Client: Our target is a DUF3558 domain-containing protein from Amycolatopsis, possibly just one domain of it, and the binder is an antibody Fv made of a heavy chain (H:) and a light chain (L:).

Target sequence: MWRPTKSDNGCASQKHGFGSVSIYLVPEAGIDQLSPGQGSKIPTRVGSREAVEIPGDAGKQACTVAIAVTKGSRMTASTSLNKGTNEEACALSREIATAAEPELPRGN

Starting design, heavy and light variable domains: VH: QVQLKQSDAELVKPGASVKISCKASGYDFPFSFDHWVKQKPEQGLDWIGYIFELLGVTKYNEKFKDKVTLTADKSSSTASMHLNSLTSEDSAVYFCKRTVSPLEYWGQGTTLTVSS VL: DILMTQSHKFMSTSVGDRVSITCKASQDIRYYLAWYQQKPGRSPKVLIYSASKRYTGVPDRFTGSGSGTDFTLTISNVQSEDLTDYFCQQYLYLPHTFGVGTKLELK

A model of the two together, with the target as the first chain:
């Protein structure tokens, strides 16, 4: 079971000197509808679920990993770092997505 | 500035249970992962599992899932590992590690000796 | 589980030399590879993450390279304090897995 801690569908936090991190369930749009922003969508998997990784989606030192929950819904884990690289942001986003994946609703 | 302080070495009898703790200071970020690692003398490292602080979600290496329970207490900034039904094979040094990639911090290790 | 193979358990070297320690993953782990140094009685210390990125405070003589399944930690200008144990670890898939380690010894 998965619960948001800061809003209806997720939470976010910012830490001075580090950056910001968020996790959200998006019930109205799937990973096919997710904008790559300033980056490019890279197909991947998290557990057994279809996912995308978007290095640089919010500019430098950023990355989103999004998991398809259903065809029309997704979960996003996003990281923006004050310093570092897109790869470093992707590592954290992937770890968060991996931890959350078993708690996501089963889709059909 | 970030420090992870593990509980003291333990000498216990077979069949007992033990709790090893890991108290964090100097860093608090809700997207942290508290990992545990086992090291026997002259052997490599075994990843035991983690607890994701934000959601309380635990993940276990299958070889430890019936041996170990991981918990975290945000009010005391302490992660704990409970080991049950101890045998001599559980004698090892156990490390906690906190990550918020790319940041990584290790505890000093806790030596567990299970003596018949 | 992903097997991490370090083919040399021991390697002999001299101060000032260049040495390379290898690590092979049984499956493609992309760049999700870390290298650790561990001195006796101490906790592991991360040297390299993301296959090639030096952790804060790690000297430039440590370099990581490779991707996919084959990875190398290279130590240039070996120092006496470098004569210790080195482990690779993958962190793409659970469970995270470590190599058995390579011990650098004085020749």
């Amino acid at each position: 079971m998965w619960r948001p801690t800061k809003s209806d569908n997720g939470c976010a936090s910012q830490k001075h000197g580090f950056g910001s991190v968020s996790i959200y369930l998006v019930p109205e749009a799937g990973i096919d509808q997710l904008s790559p922003g300033q980056g490019s969508k890279i197909p991947t998997r998290v557990g057994s679920r279809e996912a995308v990784e978007i290095p640089g989606d919010a500019g430098k030192q950023a990355c989103t990993v999004a998991i398809a929950v259903t065809k029309g819904s997704r979960m996003t884990a996003s990281t923006s770092l004050n310093k570092g690289t897109n790869e470093e942001a992707c590592a954290l986003s992937r770890e968060i997505a991996t931890a959350a994946e078993p708690e996501l609703p089963r889709g059909n | 500035q970030v420090q992870l302080k593990q509980s003291d070495a333990e000498l216990v009898k077979p069949g007992a249970s033990v709790k090893i703790s890991c108290k964090a200071s100097g860093y608090d970020f809700p997207f942290s992962f508290d990992h545990w690692v086992k090291q026997k003398p002259e052997q490599g490292l075994d990843w035991i599992g983690y607890i994701f602080e934000l959601l309380g979600v635990t993940k276990y290496n299958e070889k430890f899932k019936d041996k170990v329970t991981l918990t975290a207490d945000k009010s005391s900034s302490t992660a704990s590992m409970h080991l049950n039904s101890l045998t001599s094979e559980d004698s090892a040094v156990y490390f906690c590690k906190r990550t918020v990639s790319p940041l990584e911090y290790w505890g000093q290790g806790t030596t567990l000796t299970v003596s018949s | 589980d992903i097997l991490m193979t370090q083919s040399h358990k021991f390697m002999s070297t001299s101060v000032g030399d260049r040495v390379s320690i290898t690590c092979k993953a049984s499956q493609d782990i992309r760049y999700y590879l870390a290298w650790y140094q561990q001195k006796p009685g101490r906790s592991p210390k991360v040297l390299i993450y993301s296959a090639s990125k030096r952790y804060t405070g790690v000297p430039d003589r440590f370099t990581g390279s490779g991707s996919g399944t084959d990875f190398t930690l290279t130590i240039s200008n070996v120092q006496s304090e470098d004569l210790t144990d080195y482990f690779c670890q993958q962190y793409l898939y659970l469970p995270h897995t470590f190599g058995v380690g390579t011990k650098l010894e004085l020749k």

How does the starting design sit, and what is the evidence?

Consultant: The structures are modelled and the verdicts on binding are calculated too; nothing here rests on a laboratory measurement. Residues are numbered sequentially along each chain, not by an antibody scheme.

The heavy chain covers a largely greasy surface. H:Phe29, H:Phe31 and H:Phe33 in CDR-H1 lie over target Cys11, Ser13, Phe18, Val21 and Ile96. CDR-H2 follows the stretch from target Ile96 to Glu103, where H:Lys59 hydrogen-bonds to the backbone of target Thr98. In CDR-H3, H:Val100 meets target Phe18 and Leu92. The light chain faces a more charged patch: L:Arg30 forms a salt bridge with target Glu53, though it also lies near the like-charged target Arg94, and L:Tyr49 hydrogen-bonds to target Glu88. This design is the first reference.

Client: Trial 1 is H: valine 57 to isoleucine, in CDR-H2. How would you characterise the impact of this change on the bound state?

Consultant: The bound state is predicted to be destabilised, so the reference stays. H:Val57 rests against target Glu103. H:Ile57 keeps that contact and adds target Ala99, but H:Phe29 loses target Val21 and H:Leu55 loses target Ala100. The larger side chain possibly costs more in its surroundings than it earns.

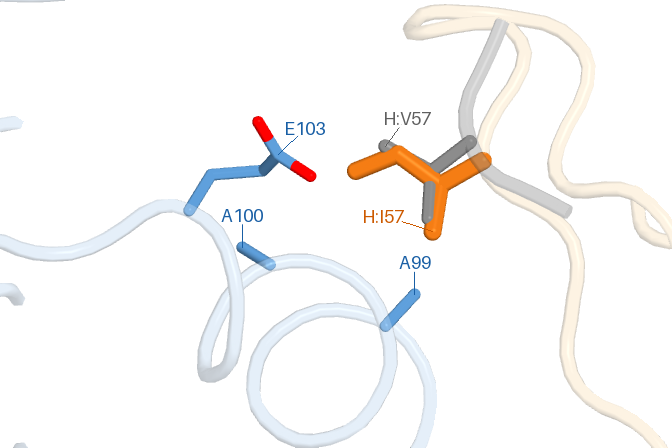
H: valine 57 to isoleucine near target Ala99, Ala100 and Glu103, with the old side chain in gray, the new one in orange and the target's residues in blue. Dashes in these pictures mark polar contacts in a single prediction; the text follows the consensus of the predictions, so the two can differ.

Client: Trial 2 takes the reference and makes one change in CDR-H1, H: tyrosine 27 to lysine. Is the variant expected to keep, gain or lose binding to the target?

Consultant: It is likely to lose binding, by the prediction, and the reference is unchanged. H:Tyr27 only grazes target Lys15, and so does H:Lys27. The contact list therefore explains little, although placing one positive charge near another may be unfavourable.

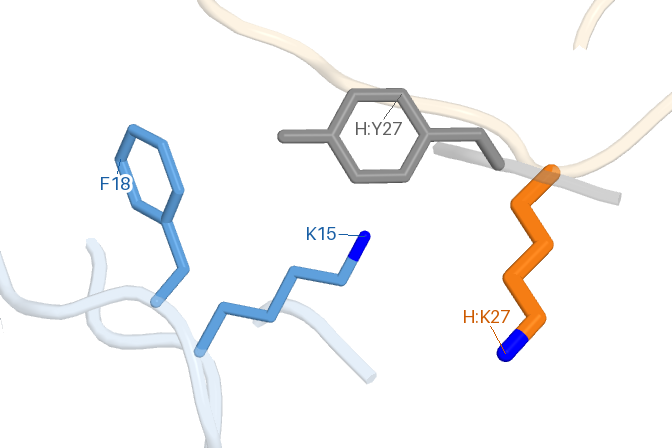
H: tyrosine 27 to lysine, shown with target Lys15 and Phe18.

Client: Trial 3 combines three changes: H: phenylalanine 31 to tryptophan in CDR-H1, H: serine 101 to histidine in CDR-H3, and L: lysine 53 to arginine in CDR-L2. Gain, loss, or wash?

Consultant: A predicted gain, and all three changes carry forward into the new reference. H:Phe31 already touches target Cys11, Ser13, Val21, Ser22 and Ile96; H:Trp31 keeps these, adds target Ala12 and Ile23, and hydrogen-bonds to target Ser13. H:Ser101 meets only target Leu92, whereas H:His101 also reaches target Glu88 and Ala91. L:Lys53 has no lasting contact, while L:Arg53 lies against target Thr85. Larger side chains probably cover more surface here, but the trial cannot divide the credit.

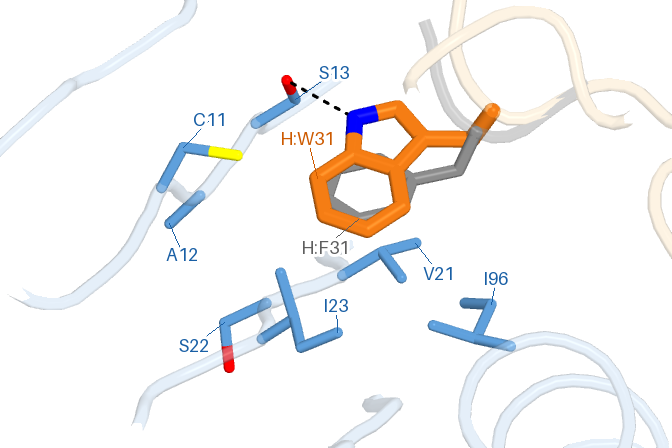
H: phenylalanine 31 to tryptophan among target Cys11, Ala12, Ser13, Val21, Ser22, Ile23 and Ile96.

Client: Trial 4 starts from that new reference and changes H: tyrosine 27 to alanine, H: threonine 99 to arginine in CDR-H3, and L: tyrosine 32 to asparagine in CDR-L1. Would you classify the effect on interface affinity as enhancing, neutral, or detrimental?

Consultant: Neutral, as far as the prediction can tell, and none of the three is carried forward. H:Ala27 still just brushes target Lys15. H:Thr99 hardly meets target Glu95, but H:Arg99 forms a salt bridge with it. L:Tyr32 hydrogen-bonds to target Glu53 and covers target Ala91 and Arg94; L:Asn32 holds none of these, and L:Leu94 loses target Thr98. The new salt bridge may offset the lost light-chain contacts, though the changes were not separated.

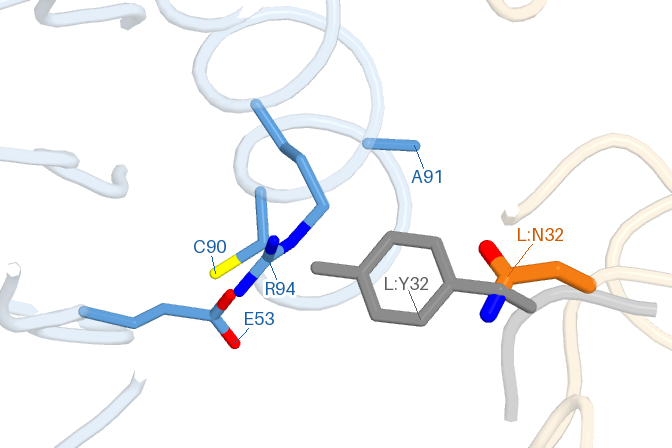
L: tyrosine 32 to asparagine, with target Glu53, Cys90, Ala91 and Arg94.

Client: Trial 5 is H: lysine 59 to glutamate, in CDR-H2. What is its impact on the bound state?

Consultant: The bound state is predicted to be destabilised, and the reference stands. H:Lys59 hydrogen-bonds to the backbone of target Thr98 and lies against target Pro102. H:Glu59 makes only slight contact with target Thr98, Ala99 and Pro102, while H:Phe29 picks up target Lys15. Losing the lysine's hydrogen bond is a plausible reason.

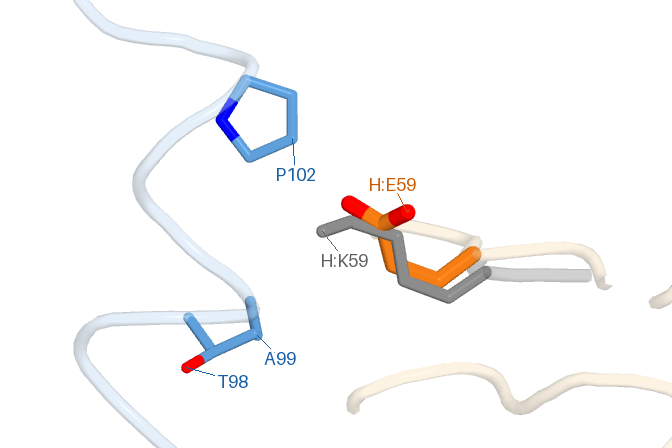
H: lysine 59 to glutamate beside target Thr98, Ala99 and Pro102.

Client: Trial 6 is H: valine 100 to phenylalanine, in CDR-H3. Should we expect this variant to keep, gain or lose binding?

Consultant: It is likely to gain binding, on the computed evidence, and H:Phe100 joins the reference. H:Val100 touches target Phe18 and Leu92. H:Phe100 keeps both and extends to target Trp2 and Val21. H:Lys59 also gains target Ala99, while H:Leu103 gives up target Phe18. A larger, aromatic side chain seems to suit this greasy area.

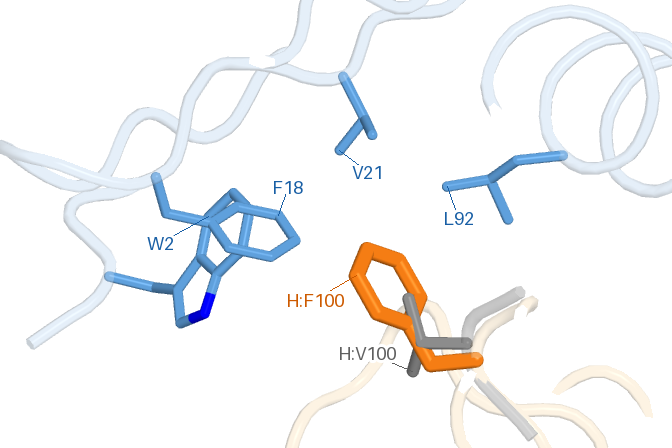
H: valine 100 to phenylalanine with target Trp2, Phe18, Val21 and Leu92.

Client: Trial 7 is L: leucine 94 to glutamate, in CDR-L3. Quick check: gain, loss, or wash?

Consultant: A wash, by prediction, so the change is not adopted. L:Leu94 and L:Glu94 both rest against target Thr98, and elsewhere H:Lys59 loses target Ala99. With its main contact preserved, this position appears tolerant of the swap.

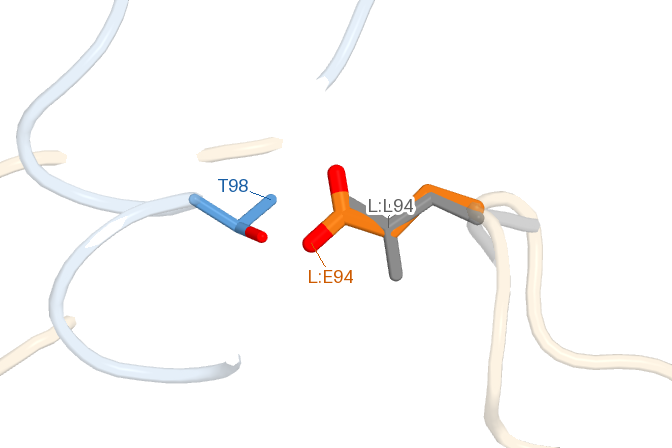
L: leucine 94 to glutamate at target Thr98.

Client: Trial 8 makes three changes to the reference: H: tyrosine 50 to aspartate in CDR-H2, L: tyrosine 32 to phenylalanine, and L: tyrosine 49 to phenylalanine in the light-chain framework. Enhancing, neutral, or detrimental?

Consultant: Strongly detrimental, according to the prediction; the reference holds. Before the changes, H:Tyr50 covers target Ala99, L:Tyr32 hydrogen-bonds to target Glu53, and L:Tyr49 hydrogen-bonds to target Glu88. Afterwards the model cannot place the interface reliably, so there are no new contacts to interpret. All three changes remove a tyrosine hydroxyl, which may matter, but no single one can be blamed.

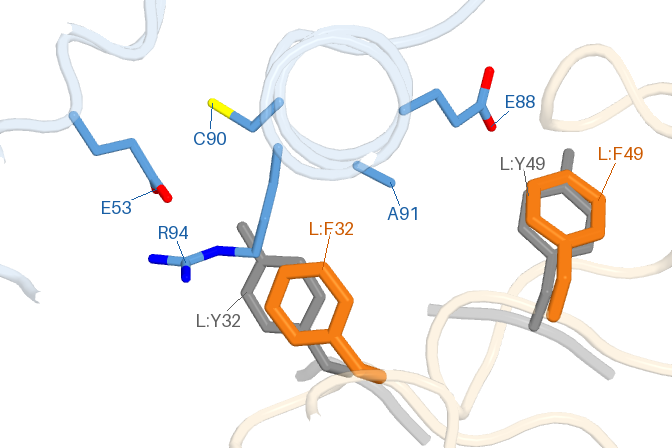
L: tyrosine 32 to phenylalanine and L: tyrosine 49 to phenylalanine, with target Glu53, Glu88, Cys90, Ala91 and Arg94.

Client: Trial 9 is H: phenylalanine 33 to leucine, in CDR-H1. How does it affect the bound state?

Consultant: The bound state is predicted to be essentially unaltered, and the reference keeps its phenylalanine. H:Phe33 touches target Glu95, Ile96 and Ala99; H:Leu33 keeps only target Glu95. H:Phe52 also loses target Ile96, and H:Pro102 loses target Glu88. In return, H:Thr99 and the backbone of H:His101 each hydrogen-bond to target Glu95, which may balance the losses.

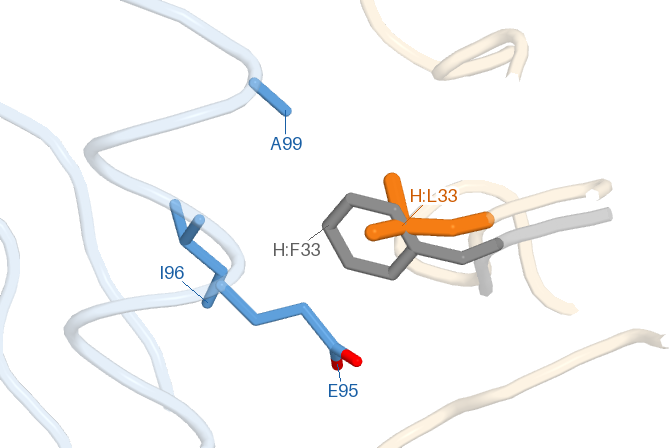
H: phenylalanine 33 to leucine near target Glu95, Ile96 and Ala99.

Client: Trial 10 combines H: leucine 55 to lysine in CDR-H2, H: phenylalanine 100 to tyrosine in CDR-H3, and L: tyrosine 31 to lysine in CDR-L1. Is binding expected to be kept, gained or lost?

Consultant: Binding is likely to be lost, with a large predicted drop, and the reference remains. H:Leu55 covers target Ala100, but H:Lys55 has no stable contact. H:Phe100 spans target Trp2, Phe18, Val21 and Leu92, while H:Tyr100 retains only target Leu92. L:Tyr31 sits against target Glu87, which L:Lys31 scarcely meets. Polar or charged groups may fit the greasy heavy-chain side poorly, but the three effects are not isolated.

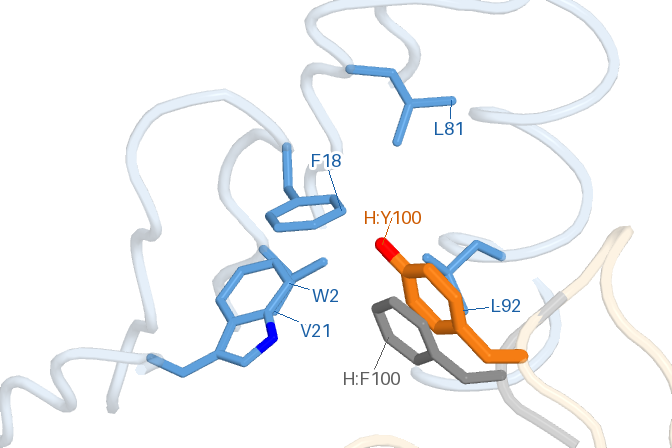
H: phenylalanine 100 to tyrosine with target Trp2, Phe18, Val21, Leu81 and Leu92.

Client: Trial 11 returns to CDR-H1 with H: phenylalanine 33 to tyrosine. Gain, loss, or wash?

Consultant: A loss, and a large one by prediction, so phenylalanine stays in the reference. H:Tyr33 gains hydrogen bonds to the backbone of target Glu95 and Ile96 and still touches target Glu95 and Ala99. Yet H:Trp31 loses target Ile23, H:Phe52 loses target Ile96 and H:Leu54 loses target Cys11. The added polar hydroxyl may disturb its greasy neighbours.

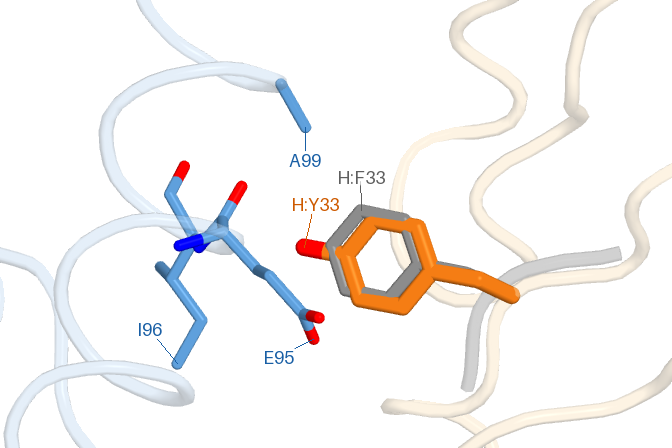
H: phenylalanine 33 to tyrosine beside target Glu95, Ile96 and Ala99.

Client: Trial 12 changes H: proline 102 to methionine in CDR-H3, plus L: leucine 92 to tyrosine and L: leucine 94 to lysine in CDR-L3. How would you classify the effect on affinity?

Consultant: Detrimental, in the prediction, and the reference does not move. H:Pro102 lies against target Glu88, which H:Met102 hardly reaches. L:Tyr92 keeps the leucine's contact with target Arg94, but L:Lys94 is only marginally in touch with target Thr98. H:Lys59 also loses its hydrogen bond to the backbone of target Thr98. The weakened contacts fit the result, without showing which change matters most.

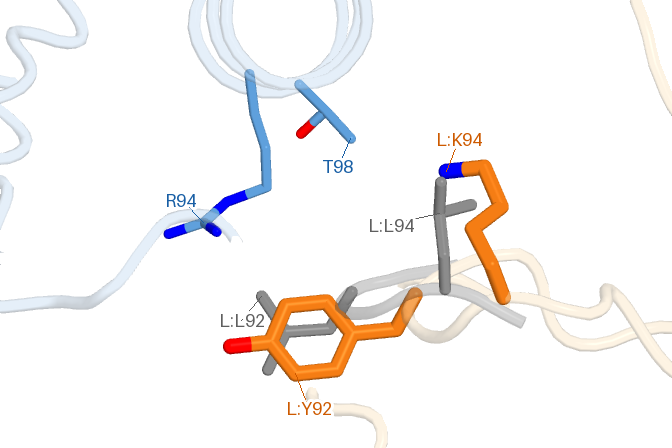
L: leucine 92 to tyrosine and L: leucine 94 to lysine, with target Arg94 and Thr98.

Client: Trial 13 is L: tyrosine 49 to asparagine, in the light-chain framework. What impact does it have on the bound state?

Consultant: The bound state is predicted to be stabilised, and L:Asn49 enters the reference. Like L:Tyr49, it touches and hydrogen-bonds to target Glu88. Elsewhere, H:Leu103 regains target Phe18 and L:Arg53 rests against target Thr85, while H:Lys59 loses target Ala99. A smaller polar side chain evidently can serve target Glu88 in the model, but the contacts do not fully explain the improvement.

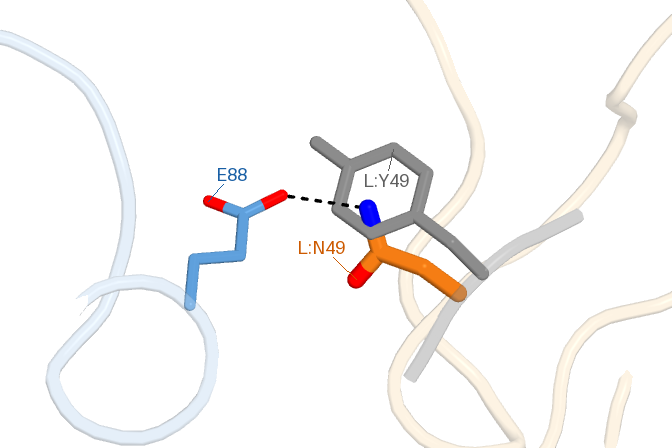
L: tyrosine 49 to asparagine at target Glu88.

Client: Trial 14 is L: tyrosine 91 to leucine, in CDR-L3. Is this variant expected to keep, gain or lose binding?

Consultant: It is likely to lose binding, the prediction says, so L:Tyr91 remains in the reference. The tyrosine rests against target Ala91; L:Leu91 makes no steady contact with the target. The smaller, non-aromatic side chain probably covers too little here.

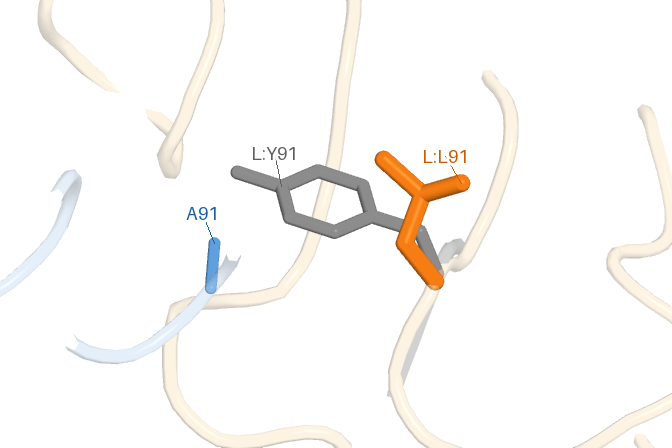
L: tyrosine 91 to leucine near target Ala91.

Client: Trial 15 is L: serine 50 to arginine, in CDR-L2. Gain, loss, or wash?

Consultant: A large predicted loss, and the reference is kept. L:Ser50 just skims target Glu87 and Glu88. With L:Arg50 the model gives no dependable arrangement, so its contacts cannot be read. Despite the acidic neighbours, the side chain may simply be too big.

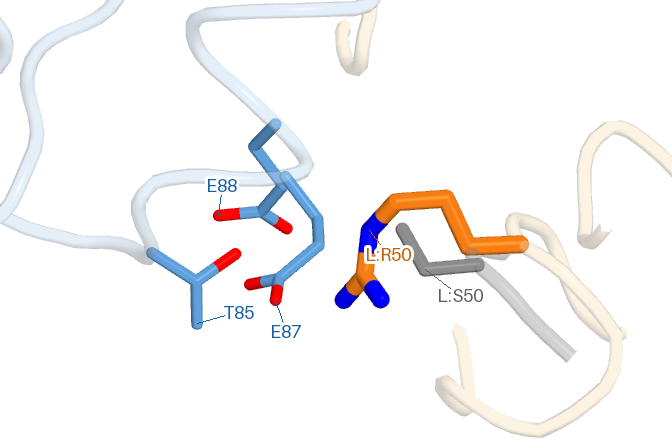
L: serine 50 to arginine, with target Thr85, Glu87 and Glu88.

Client: Trial 16 tries an uncharged side chain at that position, L: serine 50 to glutamine. Enhancing, neutral, or detrimental?

Consultant: Detrimental again, with a large predicted drop; serine stays. L:Gln50 does press against target Glu87 and Glu88, but L:Asn49 loses both its contact and its hydrogen bond with target Glu88, and H:His101 leaves target Glu88 for a hydrogen bond to target Glu95. The added bulk may crowd out useful neighbours.

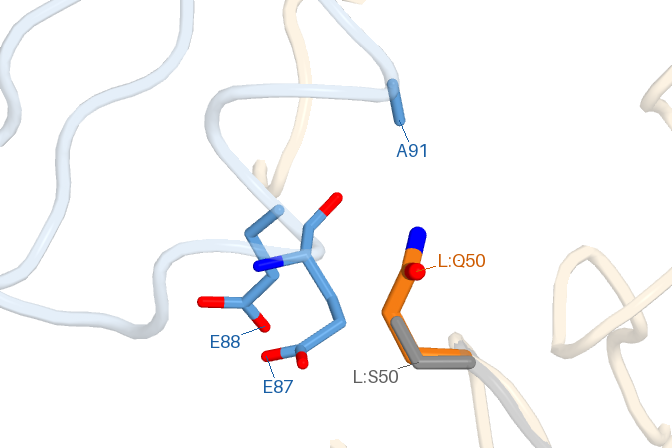
L: serine 50 to glutamine beside target Glu87, Glu88 and Ala91.

Client: Trial 17 is L: tyrosine 32 to leucine, in CDR-L1. How would you characterise its impact on the bound state?

Consultant: The bound state is predicted to be strongly destabilised, and the reference stands. L:Tyr32 hydrogen-bonds to target Glu53 and covers target Ala91 and Arg94. L:Leu32 retains only target Ala91; L:Asn49 also loses some contact with target Glu88, and L:Leu94 loses target Thr98. Leucine cannot replace the tyrosine's hydrogen bond, a likely part of the cost.

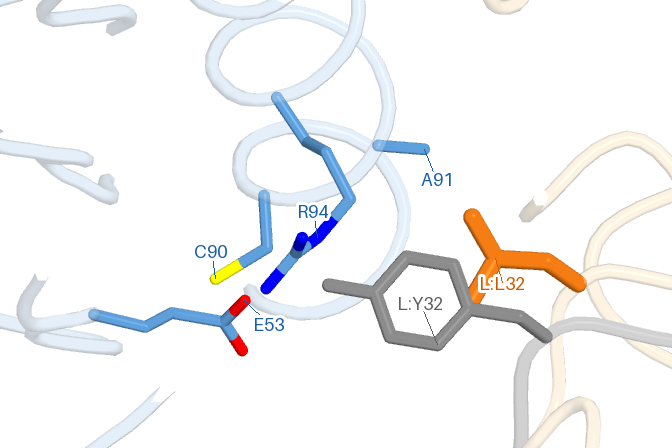
L: tyrosine 32 to leucine, with target Glu53, Cys90, Ala91 and Arg94.

Client: Which design finishes best?

Consultant: The reference from trial 13, carrying H:Trp31, H:Phe100, H:His101, L:Asn49 and L:Arg53. It is predicted to be far better than the starting design, and its modelled interface is well defined.

Final design, heavy and light variable domains: VH: QVQLKQSDAELVKPGASVKISCKASGYDFPWSFDHWVKQKPEQGLDWIGYIFELLGVTKYNEKFKDKVTLTADKSSSTASMHLNSLTSEDSAVYFCKRTFHPLEYWGQGTTLTVSS VL: DILMTQSHKFMSTSVGDRVSITCKASQDIRYYLAWYQQKPGRSPKVLINSASRRYTGVPDRFTGSGSGTDFTLTISNVQSEDLTDYFCQQYLYLPHTFGVGTKLELK

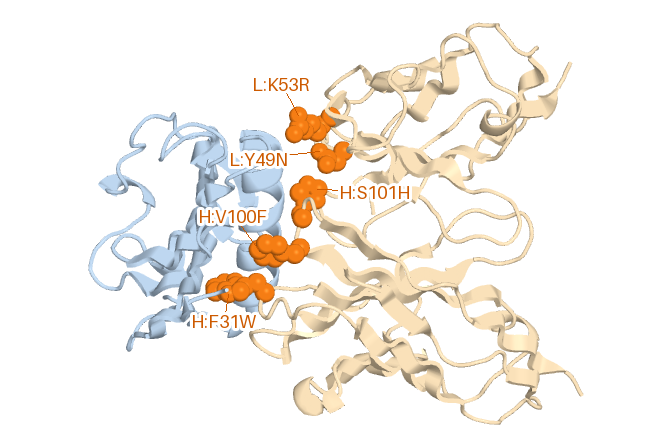
The whole final complex, with the target in pale blue, the binder in pale orange, and the side chains that differ from the start as orange spheres.

Client: What does this target want from a binder?

Consultant: On the heavy-chain side, the predictions favor broad, greasy contact. Phenylalanine at H:100 is the clearest case, reaching target Trp2, Phe18, Val21 and Leu92. Tryptophan at H:31 and histidine at H:101 look useful, but they arrived together with L:Arg53. At H:33, phenylalanine or leucine is tolerated and tyrosine is not. At H:59, lysine is favored over glutamate, and at H:57 valine over the bulkier isoleucine.

On the light-chain side, the predictions favor side chains that can answer target Glu53 and Glu88. Keep tyrosine at L:32: leucine alone does badly, while asparagine was about neutral only alongside other changes. Asparagine at L:49 improves on tyrosine, and tyrosine at L:91 beats leucine. L:50 should stay small, since both larger replacements fare much worse. L:94 accepts glutamate, but lysine there was tested only in a losing combination.

Avoid adding lysine at H:27, near target Lys15. Be wary of polar or charged replacements at H:50, H:55 and H:100, although those losses came in combinations and the blame is unsettled.